The target was Sm protein F from a saccharomyceta fungus, a subunit of the Sm ring in spliceosomal particles.

Target sequence: MSSFQPINPKPFLKTLIGKQVIVRLKWNKTEYKGTLISIDNYMNLQLDKTSEVIYEDGEKKEEVIGEIFIRCNNVLFIREDKEVQNGSDSGEADVKMEDGN

Starting antibody Fv: VH: DVQLQQSGAELVRPGASVKLSCKASGYTYTGYSVHWVKQTPVHGLEWIGAIIVYTGVEAYSQKFKGKATKTADKSSSTAYMELRSLTSEDSAVYYCTIPKRLISPLEYWGQGTLVTVSS VL: DIVMTQSPKSMSMSVGERVTLSCKASENVGNKLSWYQQKPEQSPKLLIYGASTRFTGVPDRFTGSGSATDFTLTLSSVQAEDLADYYCGQNANGQITFGAGTKLELK

In silico complex, binder last:
Amino acid sequence: MSSFQPINPKPFLKTLIGKQVIVRLKWNKTEYKGTLISIDNYMNLQLDKTSEVIYEDGEKKEEVIGEIFIRCNNVLFIREDKEVQNGSDSGEADVKMEDGN
Amino acid sequence: DVQLQQSGAELVRPGASVKLSCKASGYTYTGYSVHWVKQTPVHGLEWIGAIIVYTGVEAYSQKFKGKATKTADKSSSTAYMELRSLTSEDSAVYYCTIPKRLISPLEYWGQGTLVTVSS
Amino acid sequence: DIVMTQSPKSMSMSVGERVTLSCKASENVGNKLSWYQQKPEQSPKLLIYGASTRFTGVPDRFTGSGSATDFTLTLSSVQAEDLADYYCGQNANGQITFGAGTKLELK
Repeated sequence: MSSFQPINPKPFLKTLIGKQVIVRLKWNKTEYKGTLISIDNYMNLQLDKTSEVIYEDGEKKEEVIGEIFIRCNNVLFIREDKEVQNGSDSGEADVKMEDGN
Repeated sequence: DVQLQQSGAELVRPGASVKLSCKASGYTYTGYSVHWVKQTPVHGLEWIGAIIVYTGVEAYSQKFKGKATKTADKSSSTAYMELRSLTSEDSAVYYCTIPKRLISPLEYWGQGTLVTVSS
Repeated sequence: DIVMTQSPKSMSMSVGERVTLSCKASENVGNKLSWYQQKPEQSPKLLIYGASTRFTGVPDRFTGSGSATDFTLTLSSVQAEDLADYYCGQNANGQITFGAGTKLELK
């Protein structure tokens, strides 16, 4: 195989299956926090027990929305949500979804 | 003065697909979702799922996963739902509705679209 | 899925009578319970949300109460225009489920 291949983010995404994640959207800075259940061959995301997090007038608002499907072309990044574990702050790699696909 | 205008009644053959539309007007909140609800005499009101118009994020009921595909066009404030592989079980009135927030309560309701699958 | 059980299935009443409709959830839904009214050939209309908050324009003869799993809708004095199907719906887990409804008829 060649020595210089673009890194495919899909293997990293698969390591997130079953974990609490934060998905940030490109368009309105909305975040979805939930359990990553699956990814499909197009890297679309299925989350469960999901909350939507938005900021209105500087206030954080959070609403449980349950099981959702997020198309990959709307995702800015996904990361593991270690804030649920209390004290996991920063340093986590974010996976950008629109890099060149 | 929010209004949801749904597309007209459909008479379709088994095995076909149908695409229903729901246009919102008079609504000023841009982060809204459109929900779809099926109504039959046998099952009453059944929630199909939702799409957040601005982002394309979908929520869905497991029962209707694979039966119903939702899309939205934020520039025209129109949500769509396509029902596939129609059977007589899909004959129903389909409502679109917009909640106060993303999920509930379901505040604004369209007039409903009757879908009849003739066998 | 959270199952919503409504009772009675139907009820015949005279104008002016007090009516109590029941809605029970199979799991704790907190106060994430709404009531909807549907008149013949019309769309559902929101009556009550948050278990007990009347939606705009809903007459105060409609009172919602309850929490967790047991909810009631009370009409203090039924009017002719209240004859409809009434549905409860929950949204505690991001899935919306409805009861089968209660039909309120004029005796």

The site lay mostly on beta strands, taking in much of the target's stretch from Lys61 to Arg71, with Trp27 in a loop and Asn74 in a helix. All structures and outcomes here were predicted by computation, and none was measured. Numbering is sequential along each chain; antibody residues are marked heavy or light, and all others belong to the target.

## Step 1: Heavy 29 and light 30

The paired mutations heavy Tyr29Ser/light Gly30Asn left the ranking about where it was. The starting Fv had no reliable placement on the target, and trimming a ring from CDR-H1 while adding an amide to CDR-L1 did not supply one. The start remained the incumbent, the best design so far.

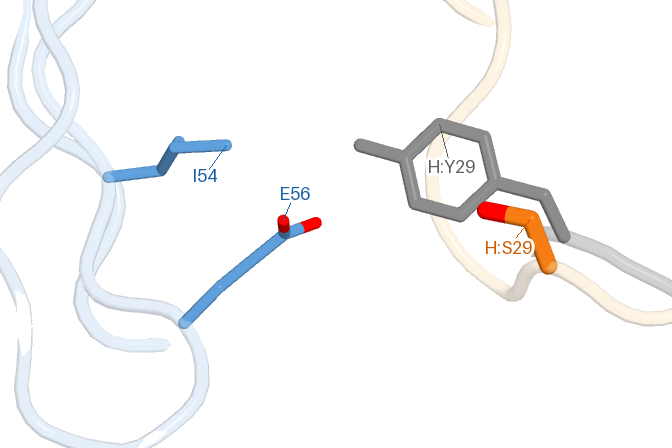
Heavy Tyr29Ser is shown with target Ile54 and Glu56, the old side chain in gray, the new one in orange and target residues in blue. Each close-up shows one of several predicted models, with close polar atoms joined by dashes; the text follows the consensus of the predictions, so the two can differ.

## Step 2: Heavy 103

Heavy Ile103Leu ranked lower and was dropped. It only moved a branch point in a CDR-H3 side chain, and with both poses uncertain, no contact could explain the loss.

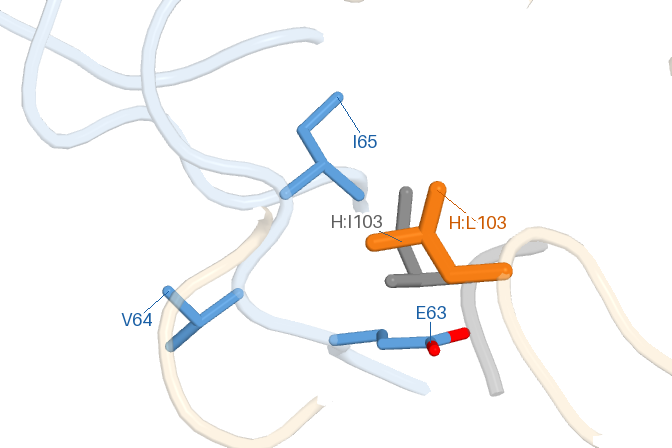
Heavy Ile103Leu appears with target Glu63, Val64 and Ile65.

## Step 3: Heavy 57 and 103

Heavy Val57Lys/Ile103Arg was inferior by the score. Hydrophobic residues in CDR-H2 and CDR-H3 became long and positively charged, but the pose stayed unresolved and neither mutation could be blamed individually.

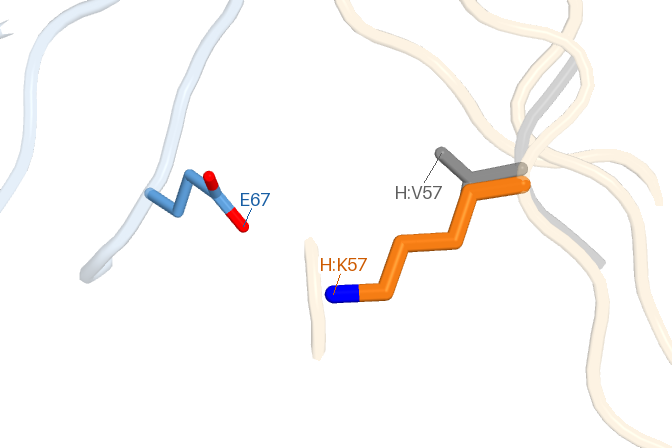
Heavy Val57Lys is drawn with target Glu67, the old binder laid onto the new pose.

## Step 4: Light 94

Light Gly94Arg was predicted to diminish binding. It added bulk and charge to a flexible point in CDR-L3, again without a placement dependable enough to interpret.

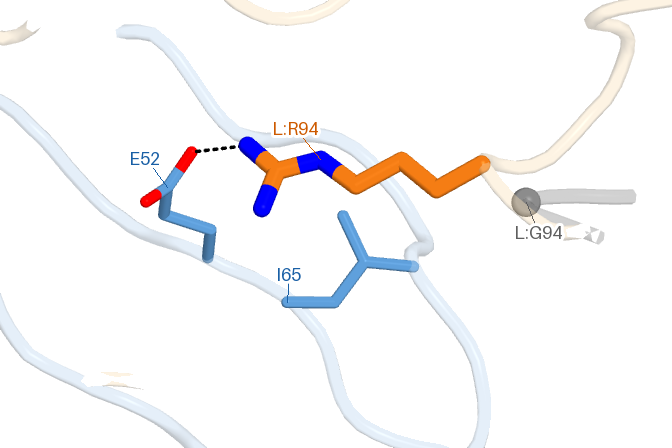
Light Gly94Arg is drawn with target Glu52 and Ile65, the old binder superimposed on the new pose.

## Step 5: Heavy 55

With heavy Thr55Asn, predicted affinity hardly moved. Exchanging small polar residues in CDR-H2 left the docking uncertain, and the starting Fv was still the incumbent.

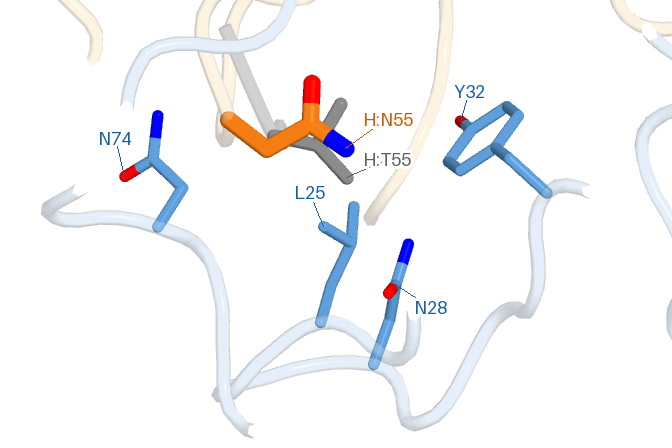
Heavy Thr55Asn is shown with target Leu25, Asn28, Tyr32 and Asn74.

## Step 6: Heavy 56

Heavy Gly56Asp made the modelled interaction far stronger and was carried forward. The Fv now took a well-defined pose, in which the new CDR-H2 carboxylate formed a salt bridge with target Arg71. That charge pair plausibly helped locate the loop, although replacing glycine may also have restrained its backbone.

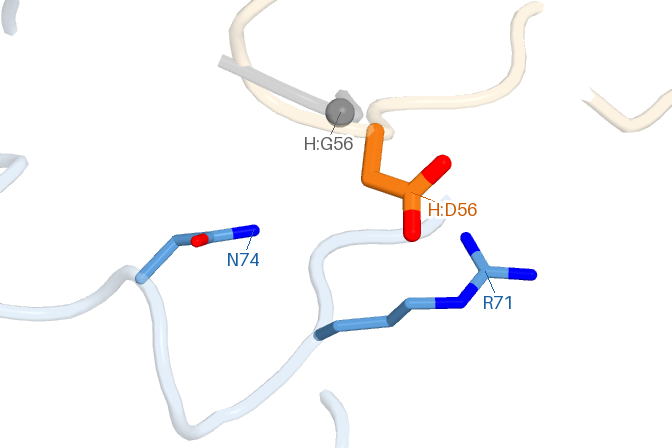
Heavy Gly56Asp appears with target Arg71 and Asn74.

## Step 7: Heavy 58

Heavy Glu58Trp ranked lower than the new incumbent. The CDR-H2 glutamate had shared a main-chain hydrogen bond with target Phe69; tryptophan kept it and also rested against that residue. However, heavy Tyr60 lost its packing against target Ile68, suggesting that accommodating the indole cost more than it returned in this background.

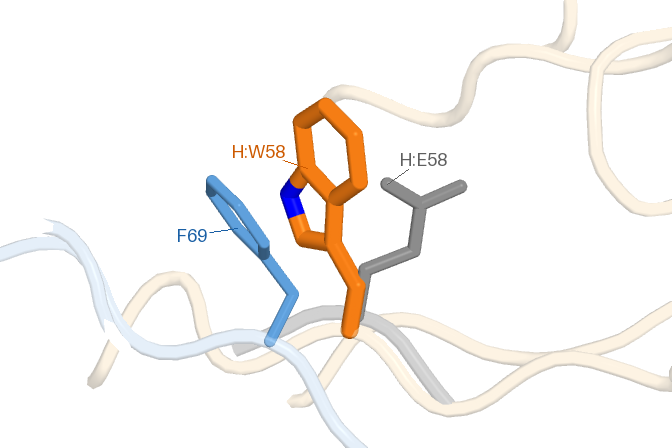
Heavy Glu58Trp is shown with target Phe69.

## Step 8: Heavy 54

Predicted affinity was lower with heavy Tyr54Asp. The CDR-H2 tyrosine had grazed target Trp27 and Asn28, whereas aspartate only brushed Asn28. Heavy Glu58 gained a salt bridge to target Arg71, so the contacts did not readily account for the decline.

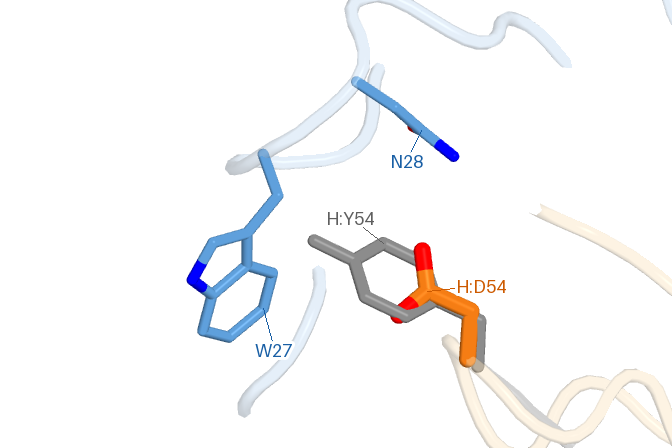
Heavy Tyr54Asp is drawn with target Trp27 and Asn28.

## Step 9: Light 94

Light Gly94Glu made the modelled interaction much weaker. Glycine had skimmed target Val64, Ile65 and Gly66, and with glutamate the Fv could no longer be placed reliably. Since arginine had also done poorly, long charged side chains seemed ill suited to this largely nonpolar spot.

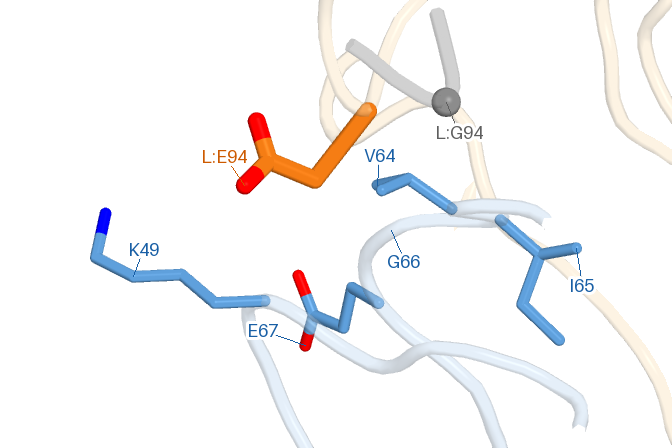
Light Gly94Glu appears with target Lys49 and Val64 through Glu67.

## Step 10: Heavy 103

Heavy Ile103Val was predicted to boost binding and joined heavy Asp56 in the incumbent. The backbone hydrogen bond to target Glu63 survived, while packing moved from Glu63 to Ile65, a more natural partner for an aliphatic group. Elsewhere, heavy Glu58 picked up a salt bridge with target Arg71. Given leucine's earlier result, a compact, beta-branched shape probably mattered more than hydrophobicity alone.

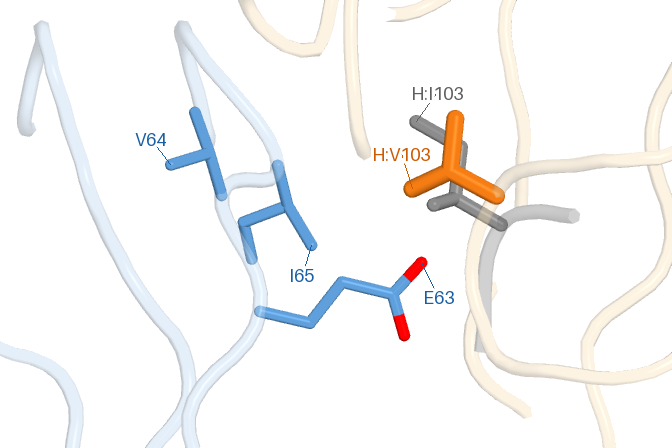
Heavy Ile103Val is shown with target Glu63, Val64 and Ile65.

## Step 11: Heavy 58

On this updated background, heavy Glu58Trp was inferior by the score. Tryptophan retained the main-chain bond to target Phe69 and lay against Asn44, Phe69 and Arg71, but gave up glutamate's salt bridge. Although heavy Tyr54 gained packing with target Trp27, heavy Thr55 lost its contact with target Thr30 and its hydrogen bond to Tyr32, and heavy Tyr60 lost a main-chain bond to Glu67. Once more, the large ring appeared to unsettle its neighbours.

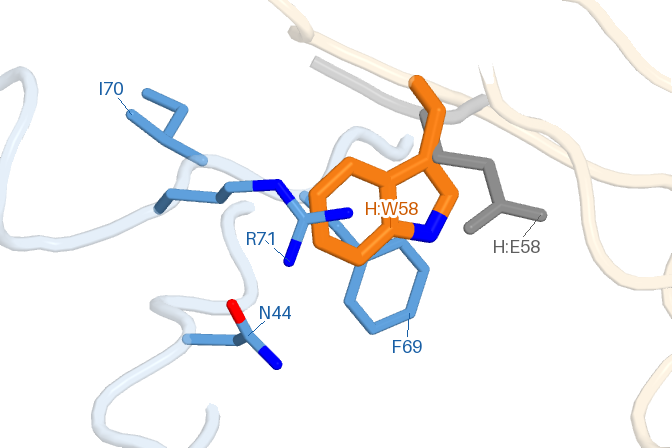
Heavy Glu58Trp is drawn with target Asn44, Phe69, Ile70 and Arg71, the old binder laid onto the new pose.

## Step 12: Heavy 58 and light 94

Heavy Glu58Trp/light Gly94Val ranked higher, and both mutations were kept. The pose shifted, and light Val94 made a main-chain hydrogen bond with target Ile65, which glycine had merely skimmed. Heavy Trp58 packed against target Asn44 and Phe69 and preserved the backbone bond to Phe69. Both salt bridges to target Arg71 disappeared, as did the contacts of heavy Thr55 with target Thr30 and Tyr32.

Because tryptophan alone had ranked lower on the same incumbent, valine made the difference, perhaps by securing a pose that accommodated the indole. Light Val94 was never tried alone, so its independent value remained unknown.

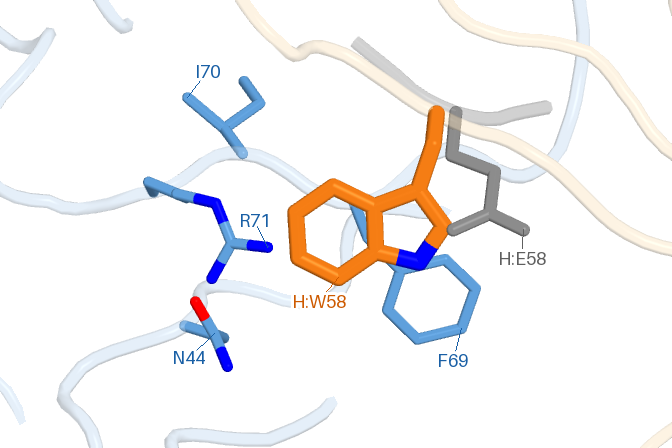
Heavy Glu58Trp appears with target Asn44, Phe69, Ile70 and Arg71.

## Step 13: Heavy 54

Heavy Tyr54Asp left predicted affinity essentially unchanged and was not adopted. Tyrosine had leaned on target Trp27, while aspartate found no lasting partner. Heavy Trp58 gained packing against target Ile70, which may have offset the loss. The cost seen in step 8 apparently depended on the background.

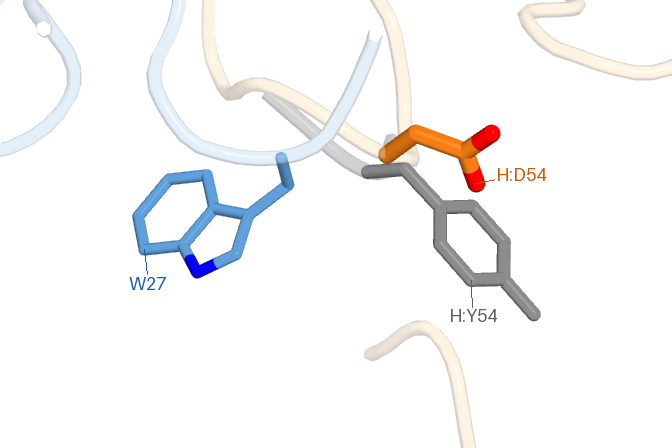
Heavy Tyr54Asp is shown with target Trp27.

## Step 14: Heavy 33

Heavy Ser33Ala ranked about level with the incumbent, which stayed. Neither residue engaged the target consistently from this CDR-H1 position. A close approach of positive charges, heavy Arg101 and target Lys61, disappeared without evident benefit.

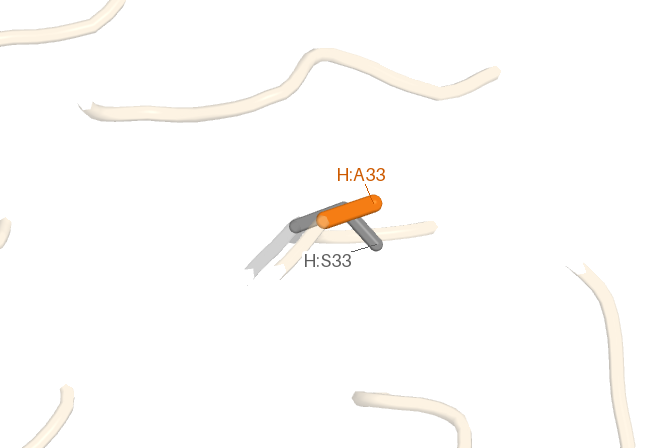
Heavy Ser33Ala is shown with no target residue near enough to draw.

## Step 15: Heavy 58

Heavy Trp58Leu was predicted to diminish binding sharply. Leucine held the main-chain bond to target Phe69 but lost the packing against Asn44 and Phe69, and the return of the salt bridge between heavy Asp56 and target Arg71 did not compensate. The shifted pose seemed to rely on a broad aromatic surface that leucine could not provide.

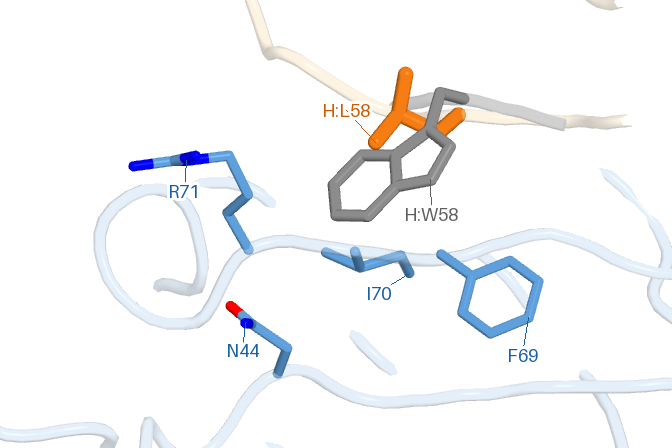
Heavy Trp58Leu is drawn with target Asn44, Phe69, Ile70 and Arg71.

## Step 16: Heavy 31

With heavy Gly31Arg, the modelled interaction was about as strong as before, and the incumbent stood. Where the CDR-H1 glycine had grazed target Trp27, arginine formed salt bridges with Glu52 and Glu56 and lay against Ile54. Heavy Arg101 also no longer crowded target Lys61. The costs of desolvating and ordering a long charged side chain may have cancelled these gains.

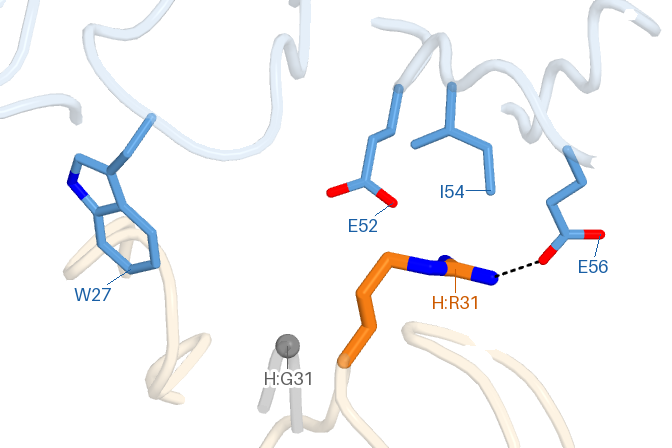
Heavy Gly31Arg appears with target Trp27, Glu52, Ile54 and Glu56.

## What the target wanted

The best design came from step 12 and ranked far higher than the start. It carried heavy Gly56Asp/Glu58Trp/Ile103Val and light Gly94Val.

Final Fv: VH: DVQLQQSGAELVRPGASVKLSCKASGYTYTGYSVHWVKQTPVHGLEWIGAIIVYTDVWAYSQKFKGKATKTADKSSSTAYMELRSLTSEDSAVYYCTIPKRLVSPLEYWGQGTLVTVSS VL: DIVMTQSPKSMSMSVGERVTLSCKASENVGNKLSWYQQKPEQSPKLLIYGASTRFTGVPDRFTGSGSATDFTLTLSSVQAEDLADYYCGQNANVQITFGAGTKLELK

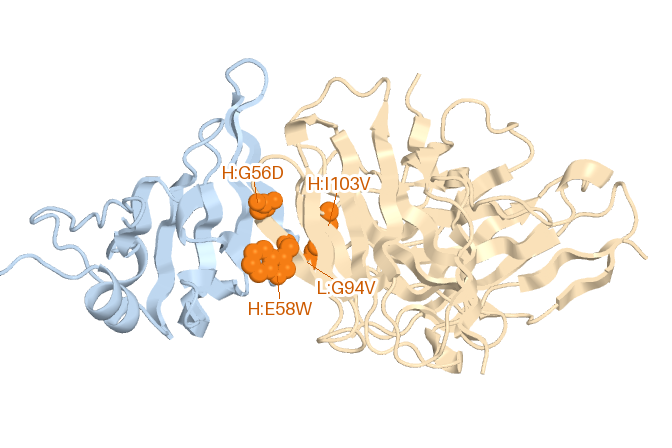
The final complex is shown with the target in pale blue, the binder in pale orange and side chains that differ from the start as orange spheres.

The predictions favored main-chain pairing with the target at two points, heavy 58 to Phe69 and light 94 to Ile65, surrounded by nonpolar packing. Tryptophan was preferred at heavy 58, but only alongside valine at light 94, and a compact valine suited heavy 103 against Ile65. Among unchanged residues, heavy Val57 met target Tyr32, Ile68 and Ile70, heavy Tyr60 met Phe69, and light Asn93 met Ile65. Heavy Thr30 and heavy Tyr54 rested on Trp27, while heavy Thr55 engaged Leu25 and Asn74.

Positive side chains matched the target's acidic patch, with heavy Arg101 bridging to Glu56 and Glu63 and light Lys32 to Glu63. Aspartate at heavy 56 brought a large predicted gain, although its salt bridge was absent from the final pose. The predictions argued against long charged residues at light 94, against leucine in place of heavy Trp58, and against assuming that extra salt bridges would improve a design.